Interviewer: What is the target?

Designer: A CPCC family cysteine-rich protein from Allisonella, or possibly one domain of it. The binder is an antibody Fv.

Interviewer: The target sequence is: MEEADRSHICPVCRKHKFKWFNASEECSVCGWIDDAVQEKYPDWGGCQNDMSLNEARKAYKEGRPIE

The starting Fv is: VH: QVQLVESGGGLVKPGGSLRLSCAASGFIISSYAVNWVRQAPGKGLEWVGRIRRKNNSVTTDHAAPVKGRFAISRDDSENTLYLQMNSLKTEDTAVYYCTTILLIYVGGESEPEFVWGQGTMVTVSS VL: DIQMTQSPSSLSASVGDRVTITCRAGQSVGKNVNWYQQKPGKAPKLLIYAADTLYSGVPSRFSGSGSGTDFTLTISSLQREDFATYYCQQWRTGLSFGGGTKVEIK

The two are predicted to dock like this:
């Protein structure tokens, strides 16, 4: 898949570059697991990450762990 | 076209073991959290466990009734995950499904798909 | 695990009736609730996802509503092919299912 070959920046912390798109890479800075569904639907939890993308962004800003 | 297919069900005696397979086609199974769900005859749907990647490793979670007896694993080269069931009890009798959520692309747009297999029957009886 | 309490456990209704099924989550699940229809011997079939979004190919007589802890599936005019068991499911953390509602058509 072309998407699996594309790199991109962690959408939570923006400090980590994922090598592959949607390949279950875990951000080494904040712990966000790359998940194409949660990026398209940023209020959806219960995918690779229990938190939604929006919840994870809030947790990161507040210094709480990503889950 | 995306698909999950379970197999490996059958009849087994209490205390026995069985390994179920969930083969994926049309998508890369290691990119998604995948769940096992079961349904006893005439009963409701029950979550069994989940496999995903967390803490830079494969991580699994299981429902309390099966914890310590069931184990989920994945073979990425075969695009397949497994449910190893040990110390089987009669109450483990059920149809077992694997399920996930993913994106599909149609005409340059993506939409979610909630993928379920057709299930495989496990019967635990003496 | 998030407990899902579904009611009623069963109901009987006539063709053309409005049918309402409810689910309550033990804690907030946002809009991470799906509704499924299941007929004997078949895998569950998705009707509604994300609490209120109708799945492609599902008749418009089906609708969903709710957010947080309280969710409703409505069938506006029951048809003969709608006899089945219906399940709610949360997917906020793990998966958990309501106990099901068996809809019988007279």
């Amino acid at each position: 898949m072309e998407e699996a070959d594309r790199s991109h920046i962690c959408p939570v912390c923006r400090k980590h570059k994922f090598k592959w798109f949607n390949a279950s890479e875990e951000c080494s800075v904040c712990g966000w697991i790359d998940d194409a569904v949660q990026e398209k639907y940023p209020d959806w939890g219960g995918c690779q990450n229990d938190m939604s993308l929006n919840e994870a962004r809030k947790a990161y800003k507040e210094g709480r762990p990503i889950e | 076209q995306v698909q999950l297919v379970e197999s490996g069900g059958g009849l087994v005696k209490p205390g026995g073991s069985l390994r179920l397979s969930c083969a994926a086609s049309g998508f890369i199974i290691s990119s998604y959290a995948v769940n096992w769900v079961r349904q006893a005859p005439g009963k409701g749907l029950e979550w069994v466990g989940r496999i995903r990647r967390k803490n830079n490793s494969v991580t699994t979670d299981h429902a309390a009734p099966v914890k310590g007896r069931f184990a989920i694993s994945r073979d990425d080269s075969e695009n397949t995950l497994y449910l190893q069931m040990n110390s089987l009890k009669t109450e483990d009798t059920a149809v077992y499904y694997c399920t996930t959520i993913l994106l599909i692309y149609v005409g340059g747009e993506s939409e979610p798909e909630f993928v379920w297999g057709q299930g495989t029957m496990v019967t635990v009886s003496s | 695990d998030i407990q899902m309490t579904q009611s009623p456990s069963s109901l009987s209704a006539s063709v053309g009736d409005r049918v309402t099924i409810t689910c309550r989550a033990g804690q907030s699940v946002g809009k991470n609730v799906n509704w499924y229809q299941q007929k004997p011997g078949k895998a569950p079939k998705l009707l509604i996802y994300a609490a209120d979004t109708l799945y492609s190919g599902v008749p418009s007589r089906f609708s969903g509503s709710g957010s947080g802890t309280d969710f409703t599936l409505t069938i506006s005019s029951l048809q003969r092919e709608d006899f089945a068991t219906y399940y709610c499911q949360q997917w906020r953390t793990g998966l958990s299912f309501g106990g099901g509602t068996k809809v019988e058509i007279k």

Where is the site?

Designer: Mostly on loops, around N22 to E26 and D43 to D50, plus helical A36, V37, K40 and E55. Target residues have no prefix; H: and L: mark the antibody's heavy and light chains, each numbered sequentially. All structures and outcomes here come from a model, so they are plausible but untested.

Interviewer: H:S31 in CDR-H1 hydrogen-bonds to the N22 and Q48 backbones, while L:T93 in CDR-L3 grazes D50. Should I expect H:S31->N + L:T93->R to boost binding?

Designer: Yes, a boost is predicted, making this the current lead. H:N31 keeps both bonds, packs against A23 and adds a backbone bond to S24. L:R93 forms a salt bridge with E67, though L:R92 loses its backbone bond to G46. Either longer side chain may help by reaching more target.

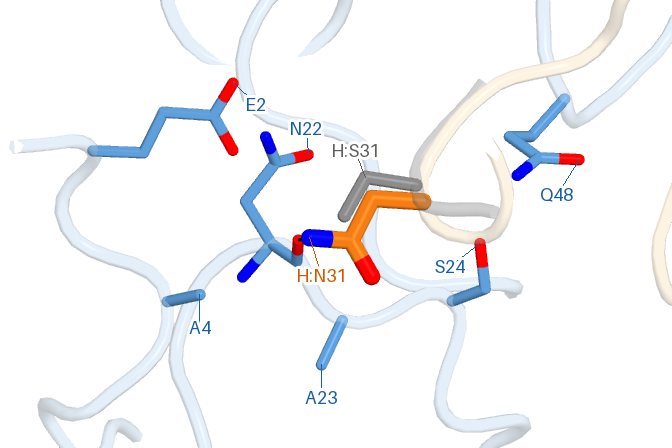
H:S31->N near N22, A23, S24 and Q48, with the old side chain gray, the new one orange and target residues blue. These views use one predicted model apiece and draw its polar contacts as dashes; only those that persist from model to model count as bonds in the text.

Interviewer: H:S110 in CDR-H3 hydrogen-bonds to K40, and L:W91 in CDR-L3 rests against W44 and G45. Is H:S110->E + L:W91->F predicted to strengthen or weaken binding?

Designer: To strengthen it, and both mutations carry forward. H:E110 simply packs against K40. L:F91 retains W44 and bonds backbone to backbone with G46, while L:N32 gains D43's backbone and L:R93 gains D50 and E55. The smaller ring may let the light chain settle closer, though neither mutation is isolated.

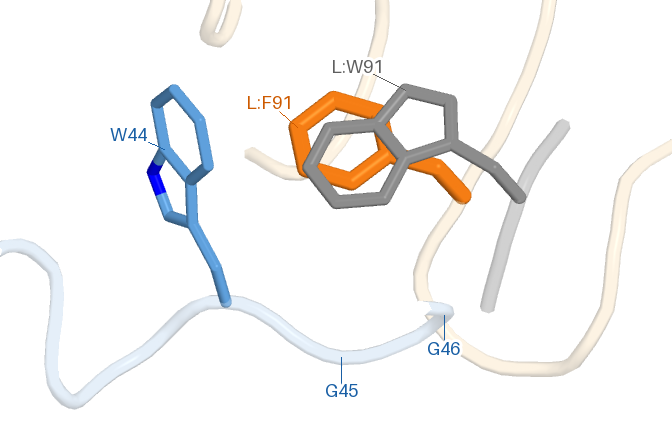
L:W91->F beside W44, G45 and G46.

Interviewer: H:N31 contacts N22, A23, S24 and Q48; H:R53 in CDR-H2 contacts S24 and Q48. With H:N31->Y + H:R53->K, would the complex be more or less stable?

Designer: About equally stable in the model, so the current lead stays. H:Y31 keeps A23 and Q48, and H:K53 keeps S24. The lost hydrogen bonds appear dispensable here.

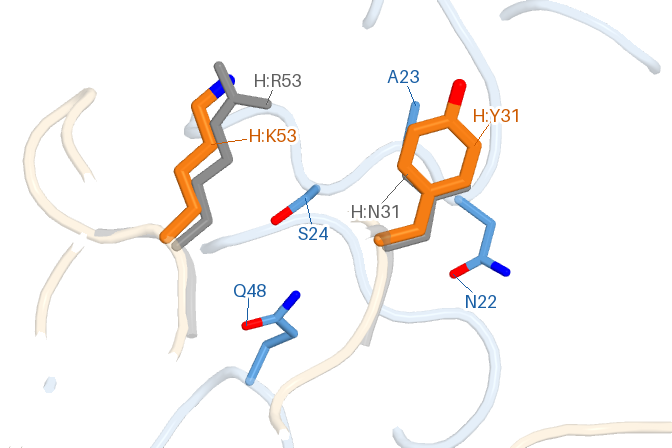
H:N31->Y + H:R53->K among N22, A23, S24 and Q48.

Interviewer: H:S30 brushes S24 and Q48; L:R93 packs against D50 and pairs with E55. Would H:S30->A + L:R93->K hurt the grip?

Designer: No, predicted binding holds steady. H:A30 still brushes S24, and L:K93 makes no lasting contact, so that salt bridge may contribute little.

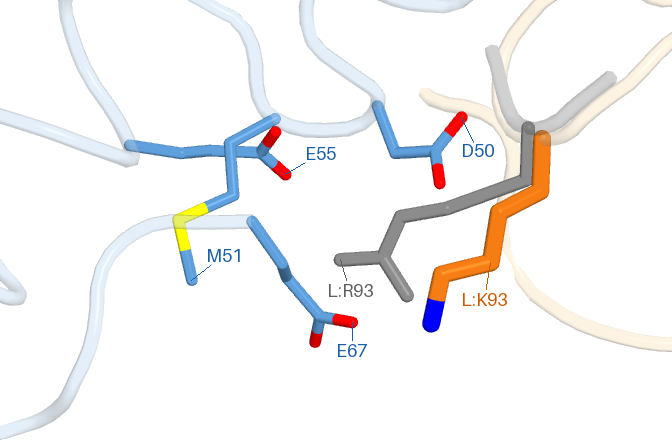
L:R93->K with D50, M51, E55 and E67.

Interviewer: H:N31 bonds to the N22, S24 and Q48 backbones, and H:I101 in CDR-H3 touches V37. Should I expect a boost from H:N31->L + H:I101->V?

Designer: No, expect no change. H:L31 keeps its backbone bonds to S24 and Q48, which need no particular side chain, and H:V101 still reaches V37. Both H:L31 and H:Y32 lack bonds to N22, perhaps offset by H:L103 meeting Y41.

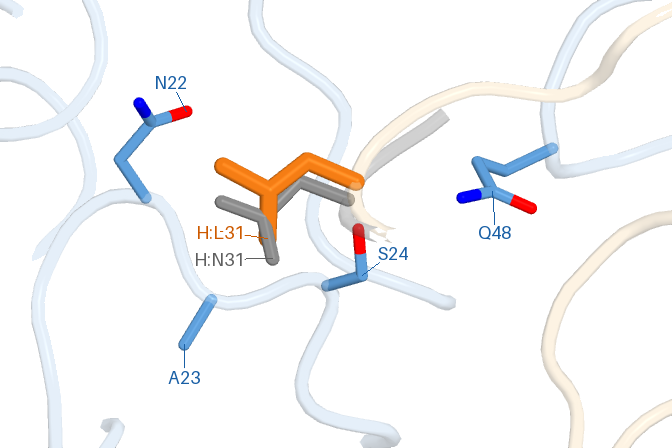
H:N31->L near N22, A23, S24 and Q48.

Interviewer: H:Y32 hydrogen-bonds to N22, and L:R92 forms a salt bridge with E55. Does H:Y32->L + L:R92->H strengthen or weaken binding?

Designer: It is predicted to weaken it. Both replacements only skim the target, and H:N31 and L:N32 lose bonds to N22 and G45. Leucine has no hydroxyl and histidine is short and mostly neutral, so either could be responsible.

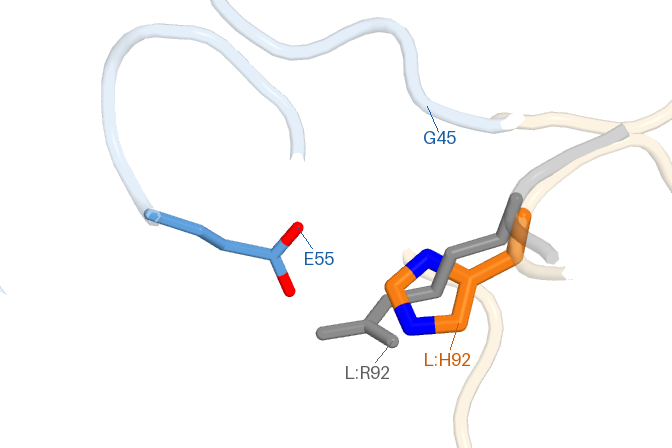
L:R92->H with G45 and E55.

Interviewer: H:S30 lightly touches S24 and Q48, and L:N32 in CDR-L1 bonds to the D43 and G45 backbones. Is the complex more or less stable with H:S30->N + L:N32->Q?

Designer: Computed stability is about the same. H:N30 stays peripheral. L:Q32 keeps G45 and packs against W44, while L:Y49 and L:A50 lose W44 and L:F91 loses G46. Keeping an amide may be what makes this tolerable.

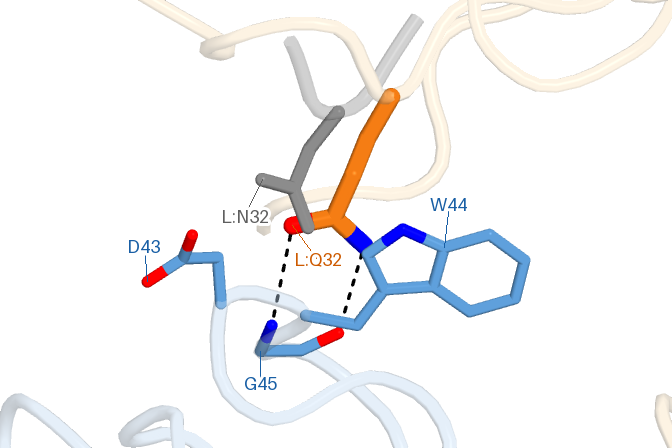
L:N32->Q beside D43, W44 and G45.

Interviewer: H:R52 in CDR-H2 bonds to Q48's backbone and pairs with D50; H:P112 in CDR-H3 lies against Y41 and W44. Would H:R52->N + H:P112->W hurt the grip?

Designer: Yes, predicted binding falls sharply. The pose shifts, with H:W112 lying against A36, V37 and K40 instead. H:N52 still hydrogen-bonds to C47, Q48 and D50, so I suspect tryptophan is too bulky for proline's place, though it isn't tested alone.

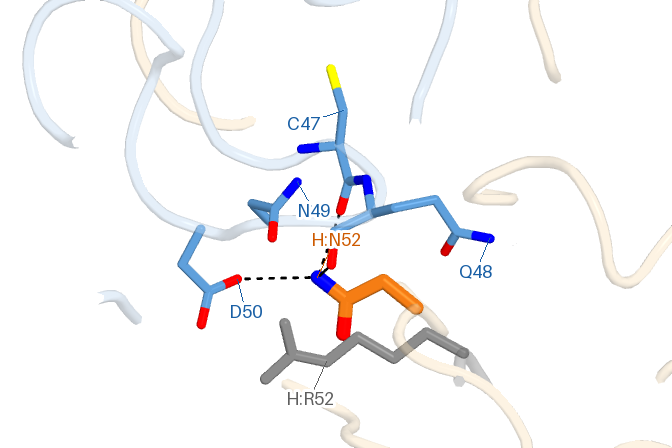
H:R52->N with C47, Q48, N49 and D50.

Interviewer: H:N55 in CDR-H2 makes a backbone bond to E26, and H:F114 in CDR-H3 touches W44. Should H:N55->Q + H:F114->Y boost binding?

Designer: No, expect no change. H:Q55 and H:N56 let go of E26, and H:Y114 only grazes W44. CDR-H2 finds new contacts with A23, S24 and I33, which may compensate.

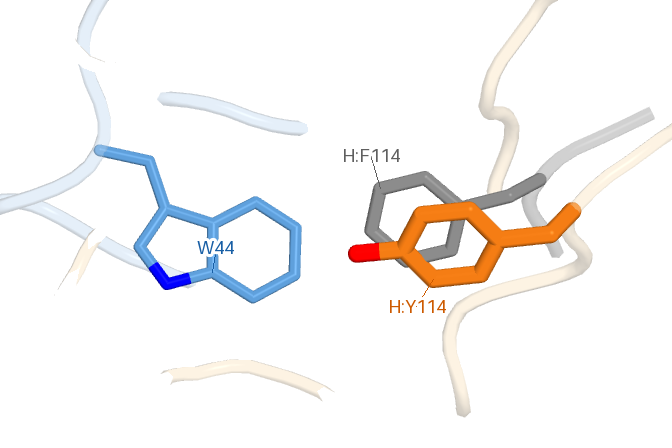
H:F114->Y next to W44.

Interviewer: H:Y32 bonds to N22, and L:R93 contacts D50 and E55. Is H:Y32->D + L:R93->K predicted to strengthen or weaken binding?

Designer: To weaken it. H:D32 loses N22, L:K93 disengages, and L:N32 loses G45. Since L:R93->K was tolerated earlier, suspicion falls on replacing the tyrosine, whose size and reach neither aspartate nor leucine matches.

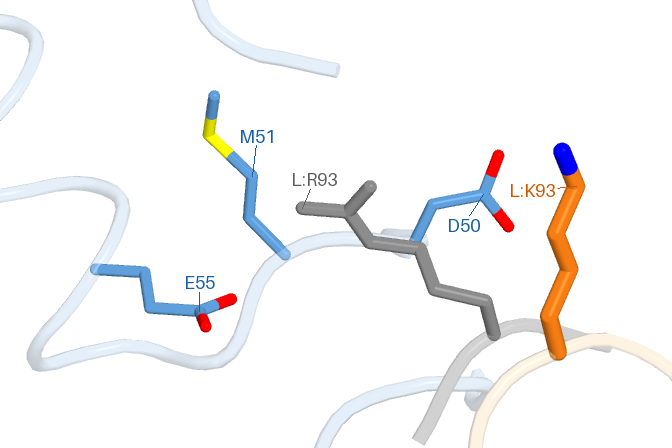
L:R93->K near D50, M51 and E55.

Interviewer: H:R52 holds Q48 and D50, and H:N56 makes a backbone bond to E26. Would H:R52->Y + H:N56->Y leave the complex more or less stable?

Designer: Far less stable, the model says. H:Y52 has no lasting contact. H:Y56 bonds and packs with E26 and S28, but H:N31 loses N22, A23 and Q48. Two new rings in CDR-H2 may pull neighboring CDR-H1 out of place.

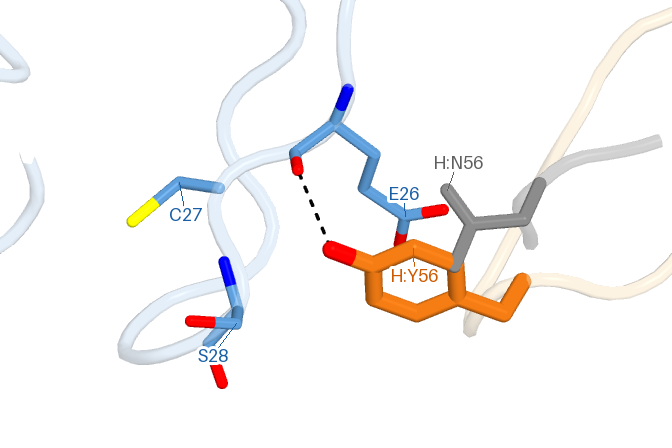
H:N56->Y beside E26, C27 and S28.

Interviewer: H:R52 pairs with D50, and L:R92 with E55. Would H:R52->F + L:R92->Y hurt the grip?

Designer: No, it is expected to hold steady. H:F52 merely brushes Q48, while L:Y92 hydrogen-bonds and packs with E55 and takes over the G46 backbone bond from L:F91. Those contacts may compensate; either way, neither salt bridge looks indispensable.

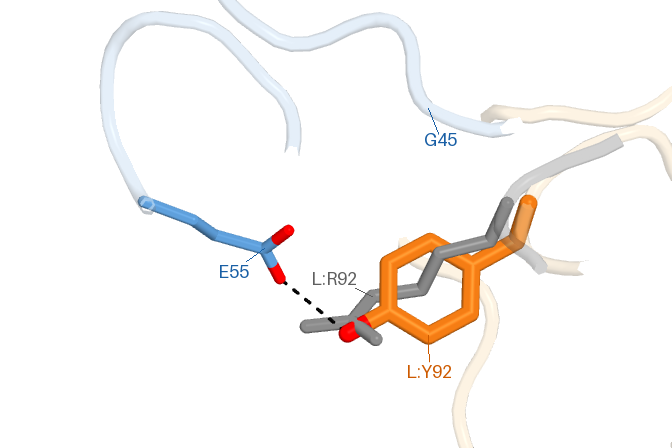
L:R92->Y with G45 and E55.

Interviewer: L:N32 bonds to the D43 and G45 backbones, and L:R93 contacts D50 and E55. Should I expect L:N32->R + L:R93->K to boost binding?

Designer: No, expect a steep decline. L:R32 pairs with E55 but abandons both backbone bonds, L:K93 disengages, and L:F91 loses G46. With L:R93->K tolerated before, the likelier cause is losing the amide's hold on the loop.

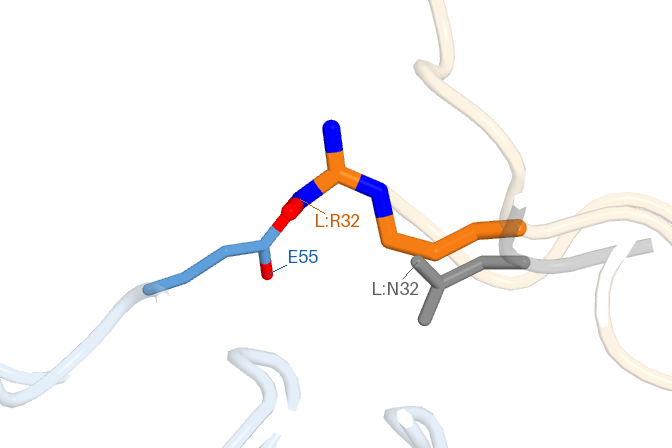
L:N32->R and E55, with the old binder laid onto the new pose.

Interviewer: H:I101 touches V37, and L:N32 holds D43 and G45. Does H:I101->W + L:N32->Y strengthen or weaken binding?

Designer: It is predicted to weaken it greatly. H:W101 reaches V37 and C47, and L:Y32 packs against D43 and W44 without the hydrogen bonds. L:A50 loses W44 and L:F91 loses G46, suggesting that one or both rings crowd this loop.

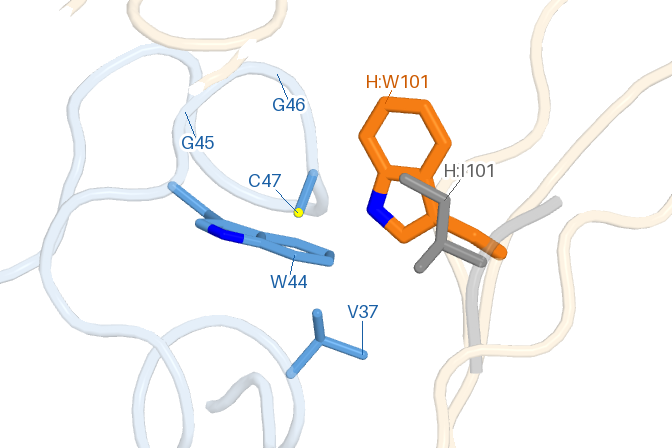
H:I101->W among V37, W44, G45, G46 and C47.

Interviewer: H:A33 in CDR-H1 sits against Q48, and H:I101 against V37. With H:A33->L + H:I101->V, is the complex more or less stable?

Designer: More stable by prediction, and this becomes the current lead. H:L33 covers C47 as well as Q48, while H:V101 makes only light contacts. The valine brought no gain in its earlier pairing, so leucine filling spare room is plausible, perhaps helped by its smaller neighbor.

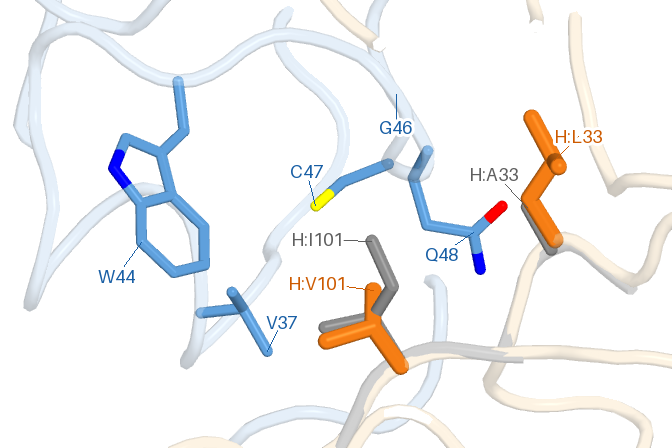
H:I101->V + H:A33->L with V37, W44, G46, C47 and Q48.

Interviewer: H:R53 touches S24, and H:L103 in CDR-H3 lies against A36, V37 and K40. Would H:R53->F + H:L103->D hurt the grip?

Designer: Yes, predicted binding weakens. H:F53 makes only glancing contacts. H:D103 gains a salt bridge with K40, but H:E110 loses that residue. Placing a charge against nonpolar A36 and V37 may cost more than it earns, though the phenylalanine could also matter.

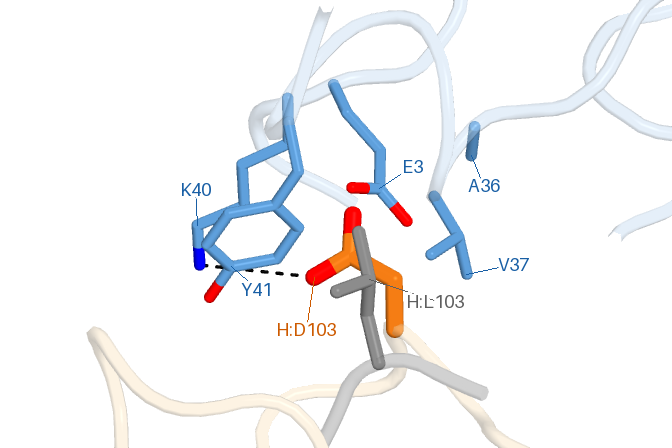
H:L103->D near A36, V37, K40 and Y41.

Interviewer: H:S30 now makes a backbone bond to S24, and H:L33 covers C47 and Q48. Should H:S30->K + H:L33->F boost binding?

Designer: No, expect a decline. H:K30 loses that bond, and H:N31 and L:R93 lose theirs to N22 and D50. H:F33 keeps the same partners, so the cause is unclear; its ring may be too large.

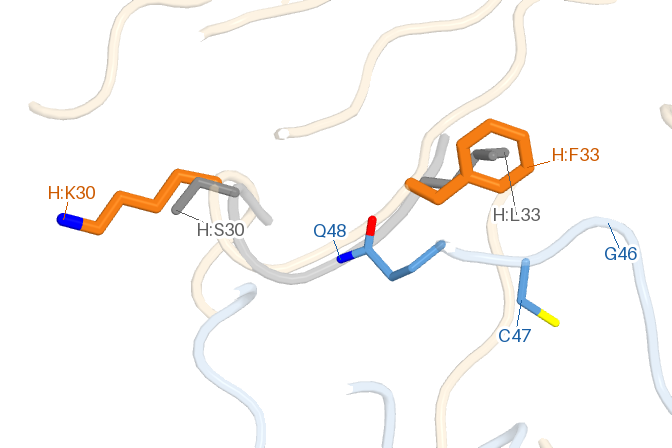
H:L33->F + H:S30->K, with G46, C47 and Q48.

Interviewer: L:A50 in CDR-L2 touches W44, and L:R92 pairs with E55. Is L:A50->G + L:R92->K predicted to strengthen or weaken binding?

Designer: Neither; predicted binding stays about the same. Lysine preserves the salt bridge. L:G50 barely reaches W44, but L:N32 now packs there, perhaps making up for the missing methyl.

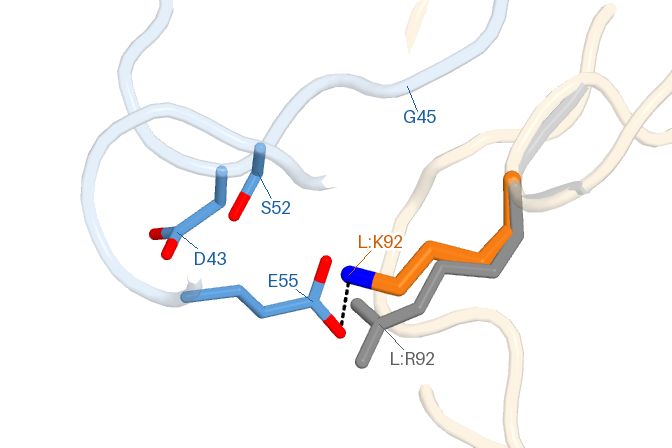
L:R92->K with D43, G45, S52 and E55.

Interviewer: Which design comes out best overall?

Designer: The current lead, carrying H:S31->N + H:A33->L + H:I101->V + H:S110->E + L:W91->F + L:T93->R. It is predicted to bind far better than the start, with a confidently modelled interface.

Its sequence is: VH: QVQLVESGGGLVKPGGSLRLSCAASGFIISNYLVNWVRQAPGKGLEWVGRIRRKNNSVTTDHAAPVKGRFAISRDDSENTLYLQMNSLKTEDTAVYYCTTVLLIYVGGEEEPEFVWGQGTMVTVSS VL: DIQMTQSPSSLSASVGDRVTITCRAGQSVGKNVNWYQQKPGKAPKLLIYAADTLYSGVPSRFSGSGSGTDFTLTISSLQREDFATYYCQQFRRGLSFGGGTKVEIK

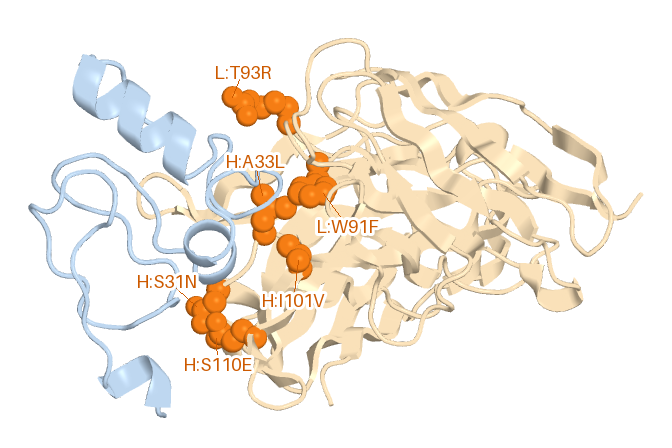
The final complex, with the target pale blue, the binder pale orange and side chains that differ from the start as orange spheres.

Interviewer: So what does this target want?

Designer: The predictions favor a close fit around the D43 to Q48 loop. H:P112, H:F114, L:Y49, L:A50 and L:F91 surround W44, an amide at L:32 bonds to the loop's backbone, and leucine at H:33 covers C47 and Q48. On the flanks, they favor tyrosine at H:32 by N22 and leucine at H:103 against the helix.

Arginines at H:50, H:52, L:92 and L:93 complement D50 and E55, although the last three can be replaced in some pairings, and L:92 also accepts lysine or tyrosine. H:31 tolerates varied side chains.

Mutations come in pairs, so blame is uncertain, but the predictions discourage large rings at H:33, H:101, H:112 and L:32, paired tyrosines in CDR-H2, and trading backbone bonds or nonpolar packing for a new salt bridge.